The target was dual specificity protein phosphatase 23 from Neoptera, with the sequence: MSRDDVSHAPFNFSWVVPGKLACTGWPQTQENIQFLADKGITHLVTLSRERRPPFEAIPIGMNWTEIPIEEFEAPTLAEVDRFMDICRRAEVDGGVVCVHCYHGRGRTGVMAACYLVKFQDLAPERAITNLRMMRPGSIETYAQERFVIKYHDALRRK

The starting design was a 76-residue minibinder, with the sequence: NFSDEELAFKRKRVRKLFKNVYPQYLGLFEDVWDFLVENQSLSDDELKEAFAEFAEDQGMDLNEVDVDVVVDYFAQ

The two are predicted to dock like this:
Amino acid sequence: MSRDDVSHAPFNFSWVVPGKLACTGWPQTQENIQFLADKGITHLVTLSRERRPPFEAIPIGMNWTEIPIEEFEAPTLAEVDRFMDICRRAEVDGGVVCVHCYHGRGRTGVMAACYLVKFQDLAPERAITNLRMMRPGSIETYAQERFVIKYHDALRRK
Amino acid sequence: NFSDEELAFKRKRVRKLFKNVYPQYLGLFEDVWDFLVENQSLSDDELKEAFAEFAEDQGMDLNEVDVDVVVDYFAQ
């Protein structure tokens, strides 16, 4: 990453799985969106109900999806399944997913941890630990943390 | 420095963080808020360092309170 790229990155941007899944805080500017496009992001997923990216700046080649979740809440299983469907389709097409909320920690962290549970076959405690090592402060509430376990259990019953 | 409108928005967000994540310290919210506003001209890194000292002086356990998260709710 060049020094010029860092000045245009959205707050708290990083890769969870390089070339497949990135996380970030709320992209606020056209320059933030261009940064995501330049990193190869083809699918942007917005979890924040309270803040939307500058969607007029999103290029035609980038898919934008909203899965709004209230701040401090865990997603529902249906919301996580919707996110996983986006990730699965992106994988088939060689696409790259970026998921965000306001700070890229709570709601974003739950989705990223669930991604690791599903696609890297990790136990929920390992997924949470690995995510927090990569992205300090991820998963802000007990309900969010417990949800990762719930999701893993739900996957086992399928 | 942040405008009065920006501060009103940030106050609500920081208070919600304490209510939802650090309820044991909600009684210190007014002192926390006053400190953050008084020091809003510091860089984010300087504010994190200053807040860590302030929080310890107030009796907050920094194994429980994530300084980076609190400052980000104010600064971002």

The site lay in the target's loops, where aromatic side chains stood among charged ones. From the binder's first helix, F9 rested on target R51 and Y102, R13 formed a salt bridge with target E71, and K16, L17, N20 and V21 gathered around target F72. From the fourth helix, V69 and D72 met target R105, while Y73 hydrogen-bonded to target E71 and E140. The terminal Q76 lay against target F11. All structures and binding effects described here were computed, not measured. Each trial was built on the best design so far, called the parent sequence.

In the first trial, the replacement N20H was predicted to be binding-neutral. Histidine lay against target F72 as asparagine had, suggesting that either side chain, polar but usually uncharged, suited the edge of that ring. The hydrogen bond from binder Y73 to target E71 disappeared without evident cost. The parent sequence was retained.

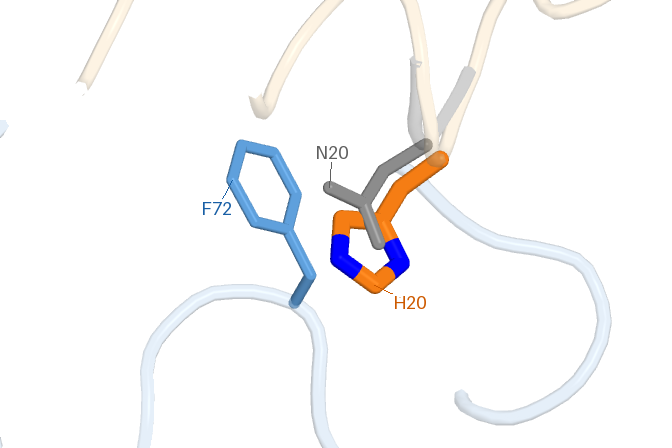
N20H beside target F72, with the old side chain in gray, the new one in orange and target residues in blue. Each close-up shows one of several predicted models, with close polar atoms joined by dashes; the description keeps to bonds found in a majority of the models.

Introducing D72E into the binder lowered its predicted affinity, and it was not kept. Glutamate preserved the aspartate's packing on target F11, its backbone hydrogen bond to H103 and its salt bridge with R105. Elsewhere, binder R13 came close to the like-charged target R107, and the bond from binder Y73 to target E71 was lost. The extra methylene may have shifted the binder unfavorably, although the local contacts did not explain the decline.

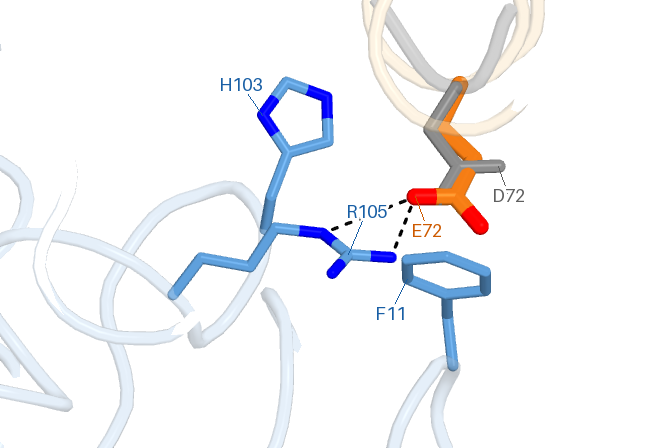
D72E with target F11, H103 and R105.

When the Q76D variant was set against the parent sequence, its modelled binding was far inferior. Glutamine had rested on target F11, but with aspartate the complex could not be placed reliably. A short, strongly hydrated carboxylate at an already acidic chain end was probably a poor partner for a phenyl ring. The replacement was dropped.

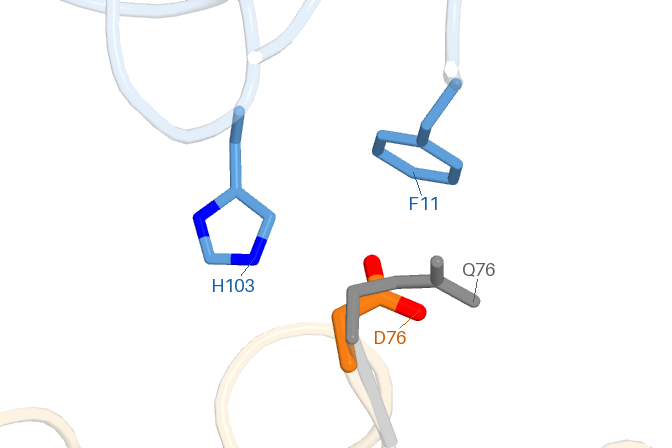
Q76D with target F11 and H103.

Variant N20D was classed by the prediction as strongly affinity-lowering and was discarded. No dependable binding geometry emerged. Aspartate is nearly the same shape as asparagine, and histidine had been tolerated here, so charge was the likely cause: the position faced the nonpolar ring of target F72, itself next in sequence to the acidic E71.

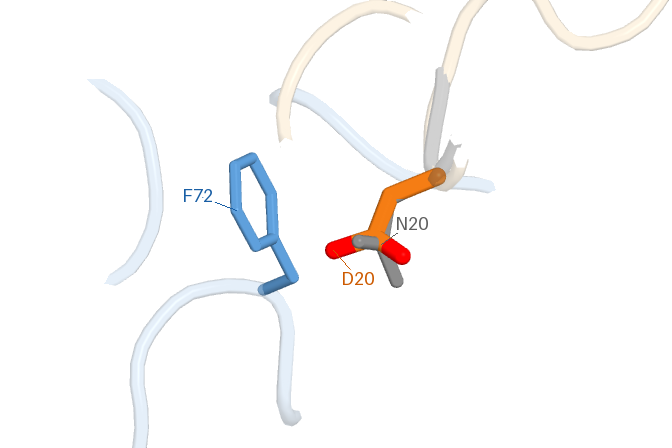
N20D beside target F72, with the variant laid onto the earlier design's pose.

A binder carrying L17W, N20I and V69Y fell far short of the parent sequence in computed binding. Its position on the target was uncertain. Binder L17 and N20 had both touched target F72, and V69 had touched R105, so the larger side chains may have crowded both helices at once. No single replacement could be blamed, and none was kept.

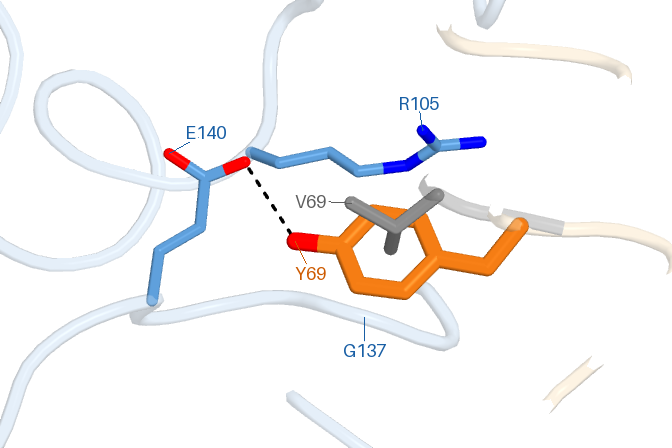
V69Y with target R105, G137 and E140.

The binder bearing F9I, V21T and D72F was expected to engage the target far less tightly than the parent sequence, which stayed in place. Again the complex was poorly defined. The replacements removed the ring lying on target R51 and Y102, put a hydroxyl beside target F72, and eliminated the carboxylate paired with target R105. Any of these could have contributed.

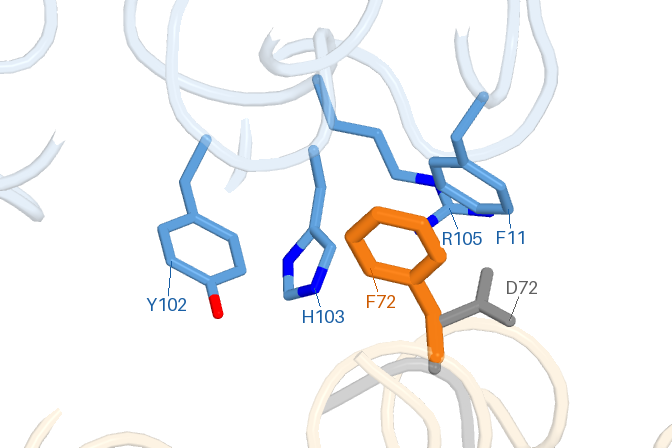
D72F with target F11, Y102, H103 and R105, the variant laid onto the earlier design's pose.

Applied to the parent sequence, F9Y left predicted binding about the same and was not adopted. Tyrosine covered target R51 and Y102 as phenylalanine had, so the ring appeared to do the work, with the hydroxyl finding no steady partner. The bond from binder Y73 to target E71 again lapsed with little consequence.

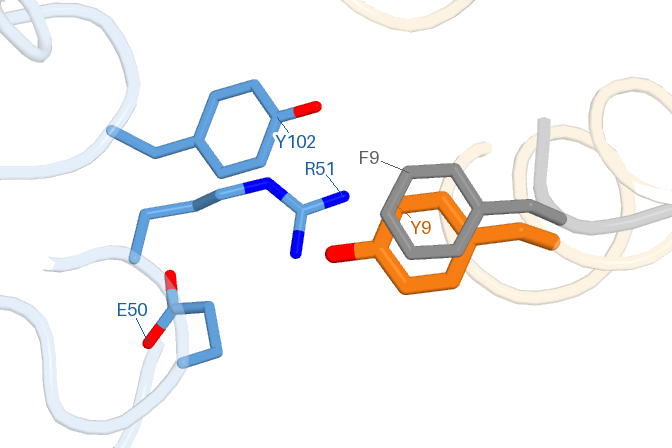
F9Y with target E50, R51 and Y102.

Introducing V69R raised the binder's predicted affinity. Valine had only packed against target R105. Arginine reached target G137 and E140, lying along both, hydrogen-bonding to the backbone of G137 and forming a salt bridge with E140. Its long chain and guanidinium suited a backbone acceptor and a carboxylate set close together, and these gains evidently outweighed the nearby positive charge of target R105. This variant became the parent sequence.

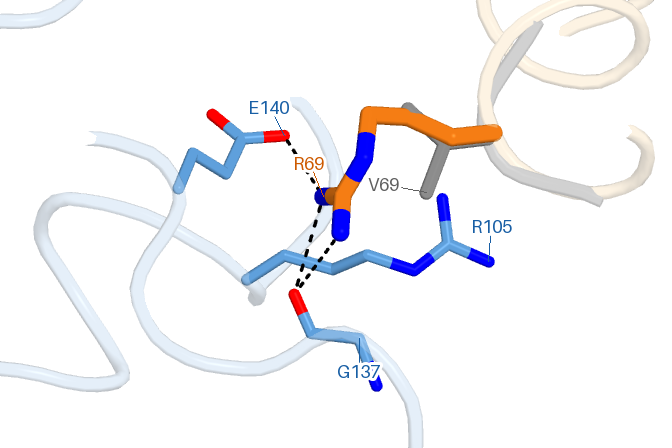
V69R with target R105, G137 and E140.

The G27D variant, compared with the new parent sequence, was indistinguishable in modelled binding. The position lay in the binder's second helix, and neither glycine nor aspartate made lasting contact with the target. An added negative charge thus seemed harmless away from the interface. Glycine was retained.

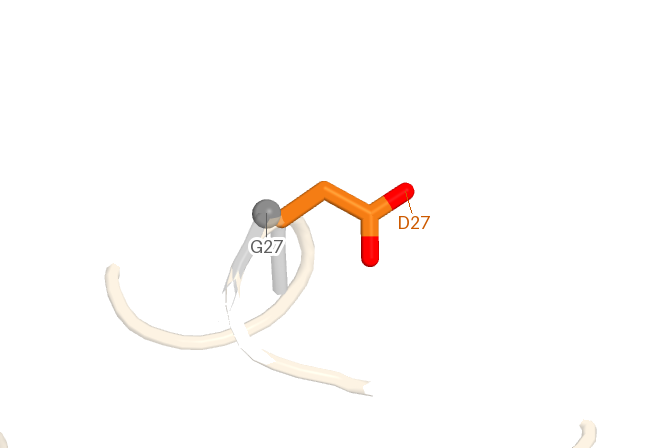
G27D, with no target residue close enough to be drawn.

The variant combining R13M, V21Y and Y73W was predicted to be strongly affinity-lowering, and it was set aside. It yielded no trustworthy complex. In the parent sequence, binder R13 formed salt bridges with target E50 and E71 and a hydrogen bond with H103, none of which methionine could be expected to reproduce. Tryptophan lacked the hydroxyl with which binder Y73 could reach target E71 and E140, and tyrosine at 21 added bulk beside target F72. Their separate effects were unresolved.

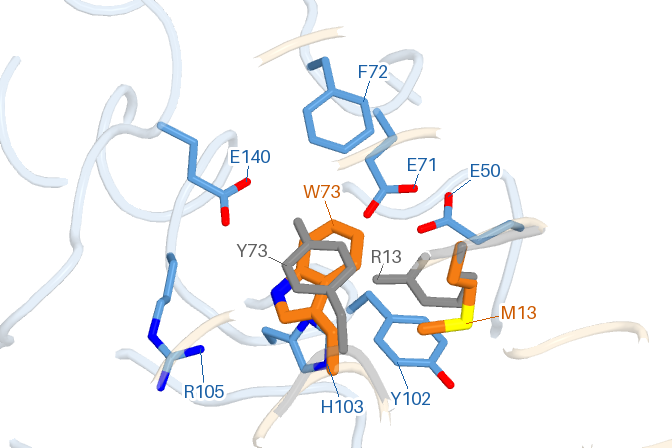
R13M and Y73W with target E50, E71, F72, Y102, H103, R105 and E140, the variant laid onto the earlier design's pose.

With R13L, V21I and Q76H, the binder underperformed the parent sequence in computed binding. Leucine still packed on target Y102 but gave up the arginine's salt bridges and hydrogen bond, a plausible source of the decline. Isoleucine stayed on target F72, while histidine stayed on target F11 and gained a hydrogen bond from its backbone to Y102. Binder R69 and Y73 lost their packing on target G137 and E140, respectively. The set was not carried forward.

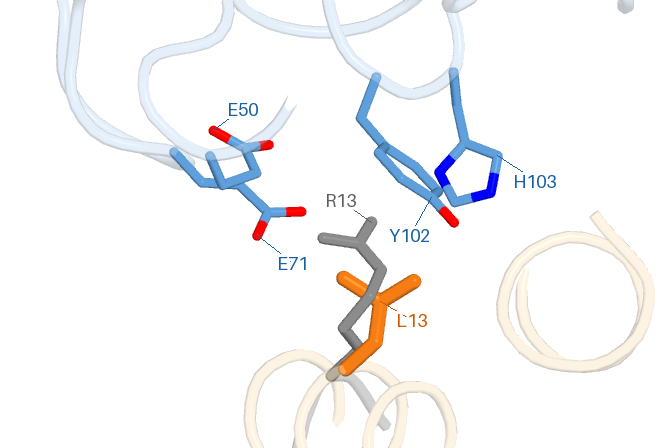
R13L with target E50, E71, Y102 and H103.

The binder bearing S41G was expected to engage the target about as tightly as the parent sequence did. This loop position made no steady contact with the target as either residue. Binder K16 slipped off target F72 and binder Y73 no longer packed on target E140, apparently at little cost. Serine was retained.

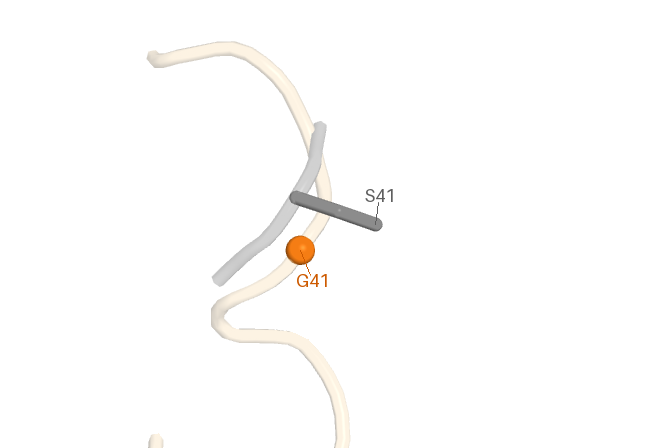
S41G, with no target residue near enough to be drawn.

Applied alone to the parent sequence, R13L strongly disfavored predicted binding and was rejected. The binder no longer had a well-defined place on the target. This isolated the value of the arginine, whose positive charge presumably anchored the first helix at target E50 and E71. The milder loss when V21I and Q76H accompanied it suggested that one or both had partly compensated.

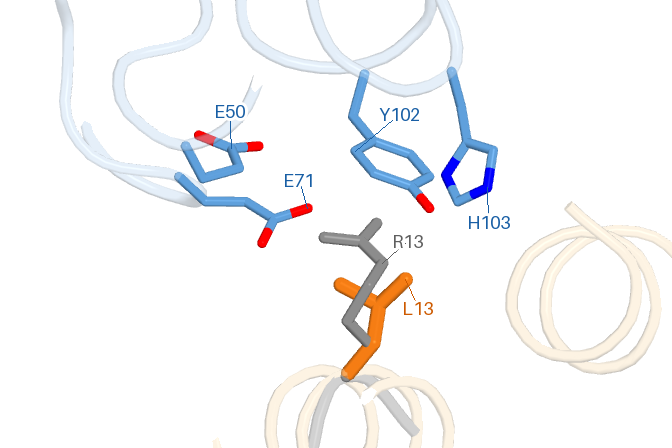
R13L with target E50, E71, Y102 and H103, the variant laid onto the earlier design's pose.

Introducing R69Q, Y73Q and Q76F together kept predicted affinity about level. Glutamine at 69 hydrogen-bonded to target E140 but lost the salt bridge and the hold on G137. Glutamine at 73 kept a hydrogen bond to target E71 but none of the tyrosine's packing. Phenylalanine at 76, by contrast, spread beyond target F11 to W26, Q28, Y102 and H103, and binder K16 gained a salt bridge with target E70. Gains in this largely aromatic patch may have offset the losses along the fourth helix. The parent sequence stood.

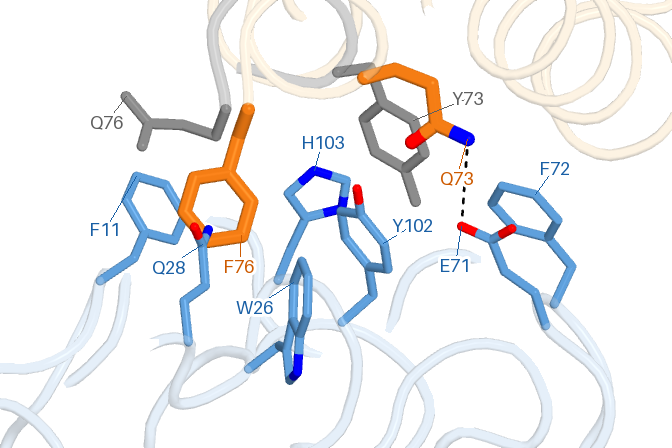
Q76F and Y73Q with target F11, W26, Q28, E71, F72, Y102 and H103.

Set against the parent sequence, the variant with F9W, R69N and D72Y was far inferior in modelled binding and was not kept. Its placement was unreliable. The fourth helix had lost the charges that paired with target E140 and R105, while a larger ring had to fit against target R51 and Y102. The missing salt bridges offered a reasonable, though untested, explanation.

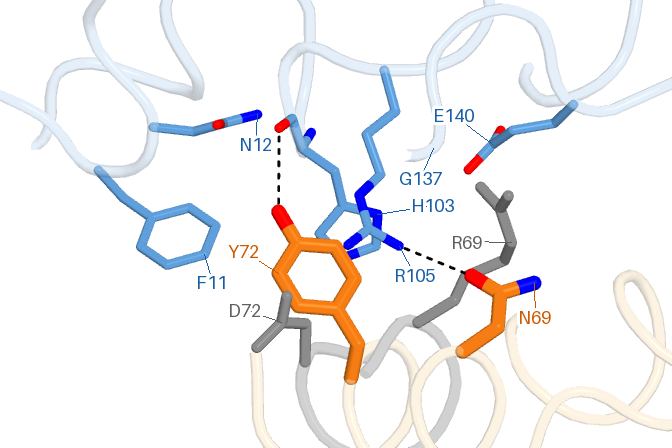
D72Y and R69N with target F11, N12, H103, R105, G137 and E140.

The variant combining N20H, V67I and Q76Y was predicted to be strongly affinity-enhancing. Histidine remained on target F72, and position 67 made no steady target contact as valine or isoleucine. Tyrosine at 76 packed on target F11 and added a hydrogen bond from its backbone to Y102, while binder V65 newly met target P136. Because N20H had been neutral on an earlier parent sequence, the terminal ring was an attractive explanation, but it was never tested alone, and V67I could have acted indirectly. All three replacements were carried forward.

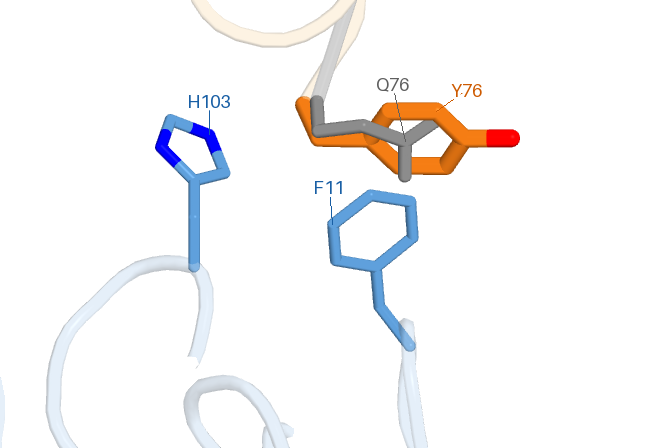
Q76Y with target F11 and H103.

This variant was the best design overall, with a confidently modelled interface and far better predicted binding than the start. It carried N20H, V67I, V69R and Q76Y, giving the sequence: NFSDEELAFKRKRVRKLFKHVYPQYLGLFEDVWDFLVENQSLSDDELKEAFAEFAEDQGMDLNEVDIDRVVDYFAY

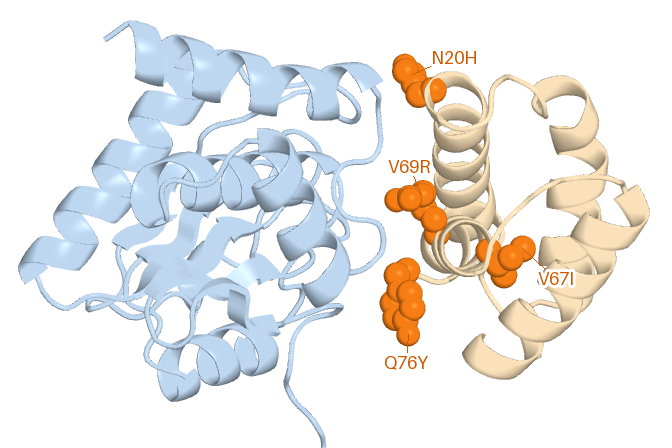
The final complex, with the target in pale blue, the binder in pale orange and side chains that differ from the start as orange spheres.

Overall, the predictions favored a binder that matched the target's charges and covered its aromatic rings. They called for arginine at binder position 13, facing target E71, arginine at 69, reaching target G137 and E140, and aspartate rather than glutamate at 72, paired with target R105. Phenylalanine or tyrosine at 9 suited target R51 and Y102. Binder K16, L17, V21 and an asparagine or histidine at 20 surrounded target F72, with binder Y73 lying on that ring and bonding to target E140. An aromatic residue at 76 appeared to suit target F11, though the evidence came only from combined replacements. The predictions disfavored aspartate at 20 or 76, leucine at 13, and the combinations that placed an aromatic ring at 72 or a tryptophan at 9, 17 or 73.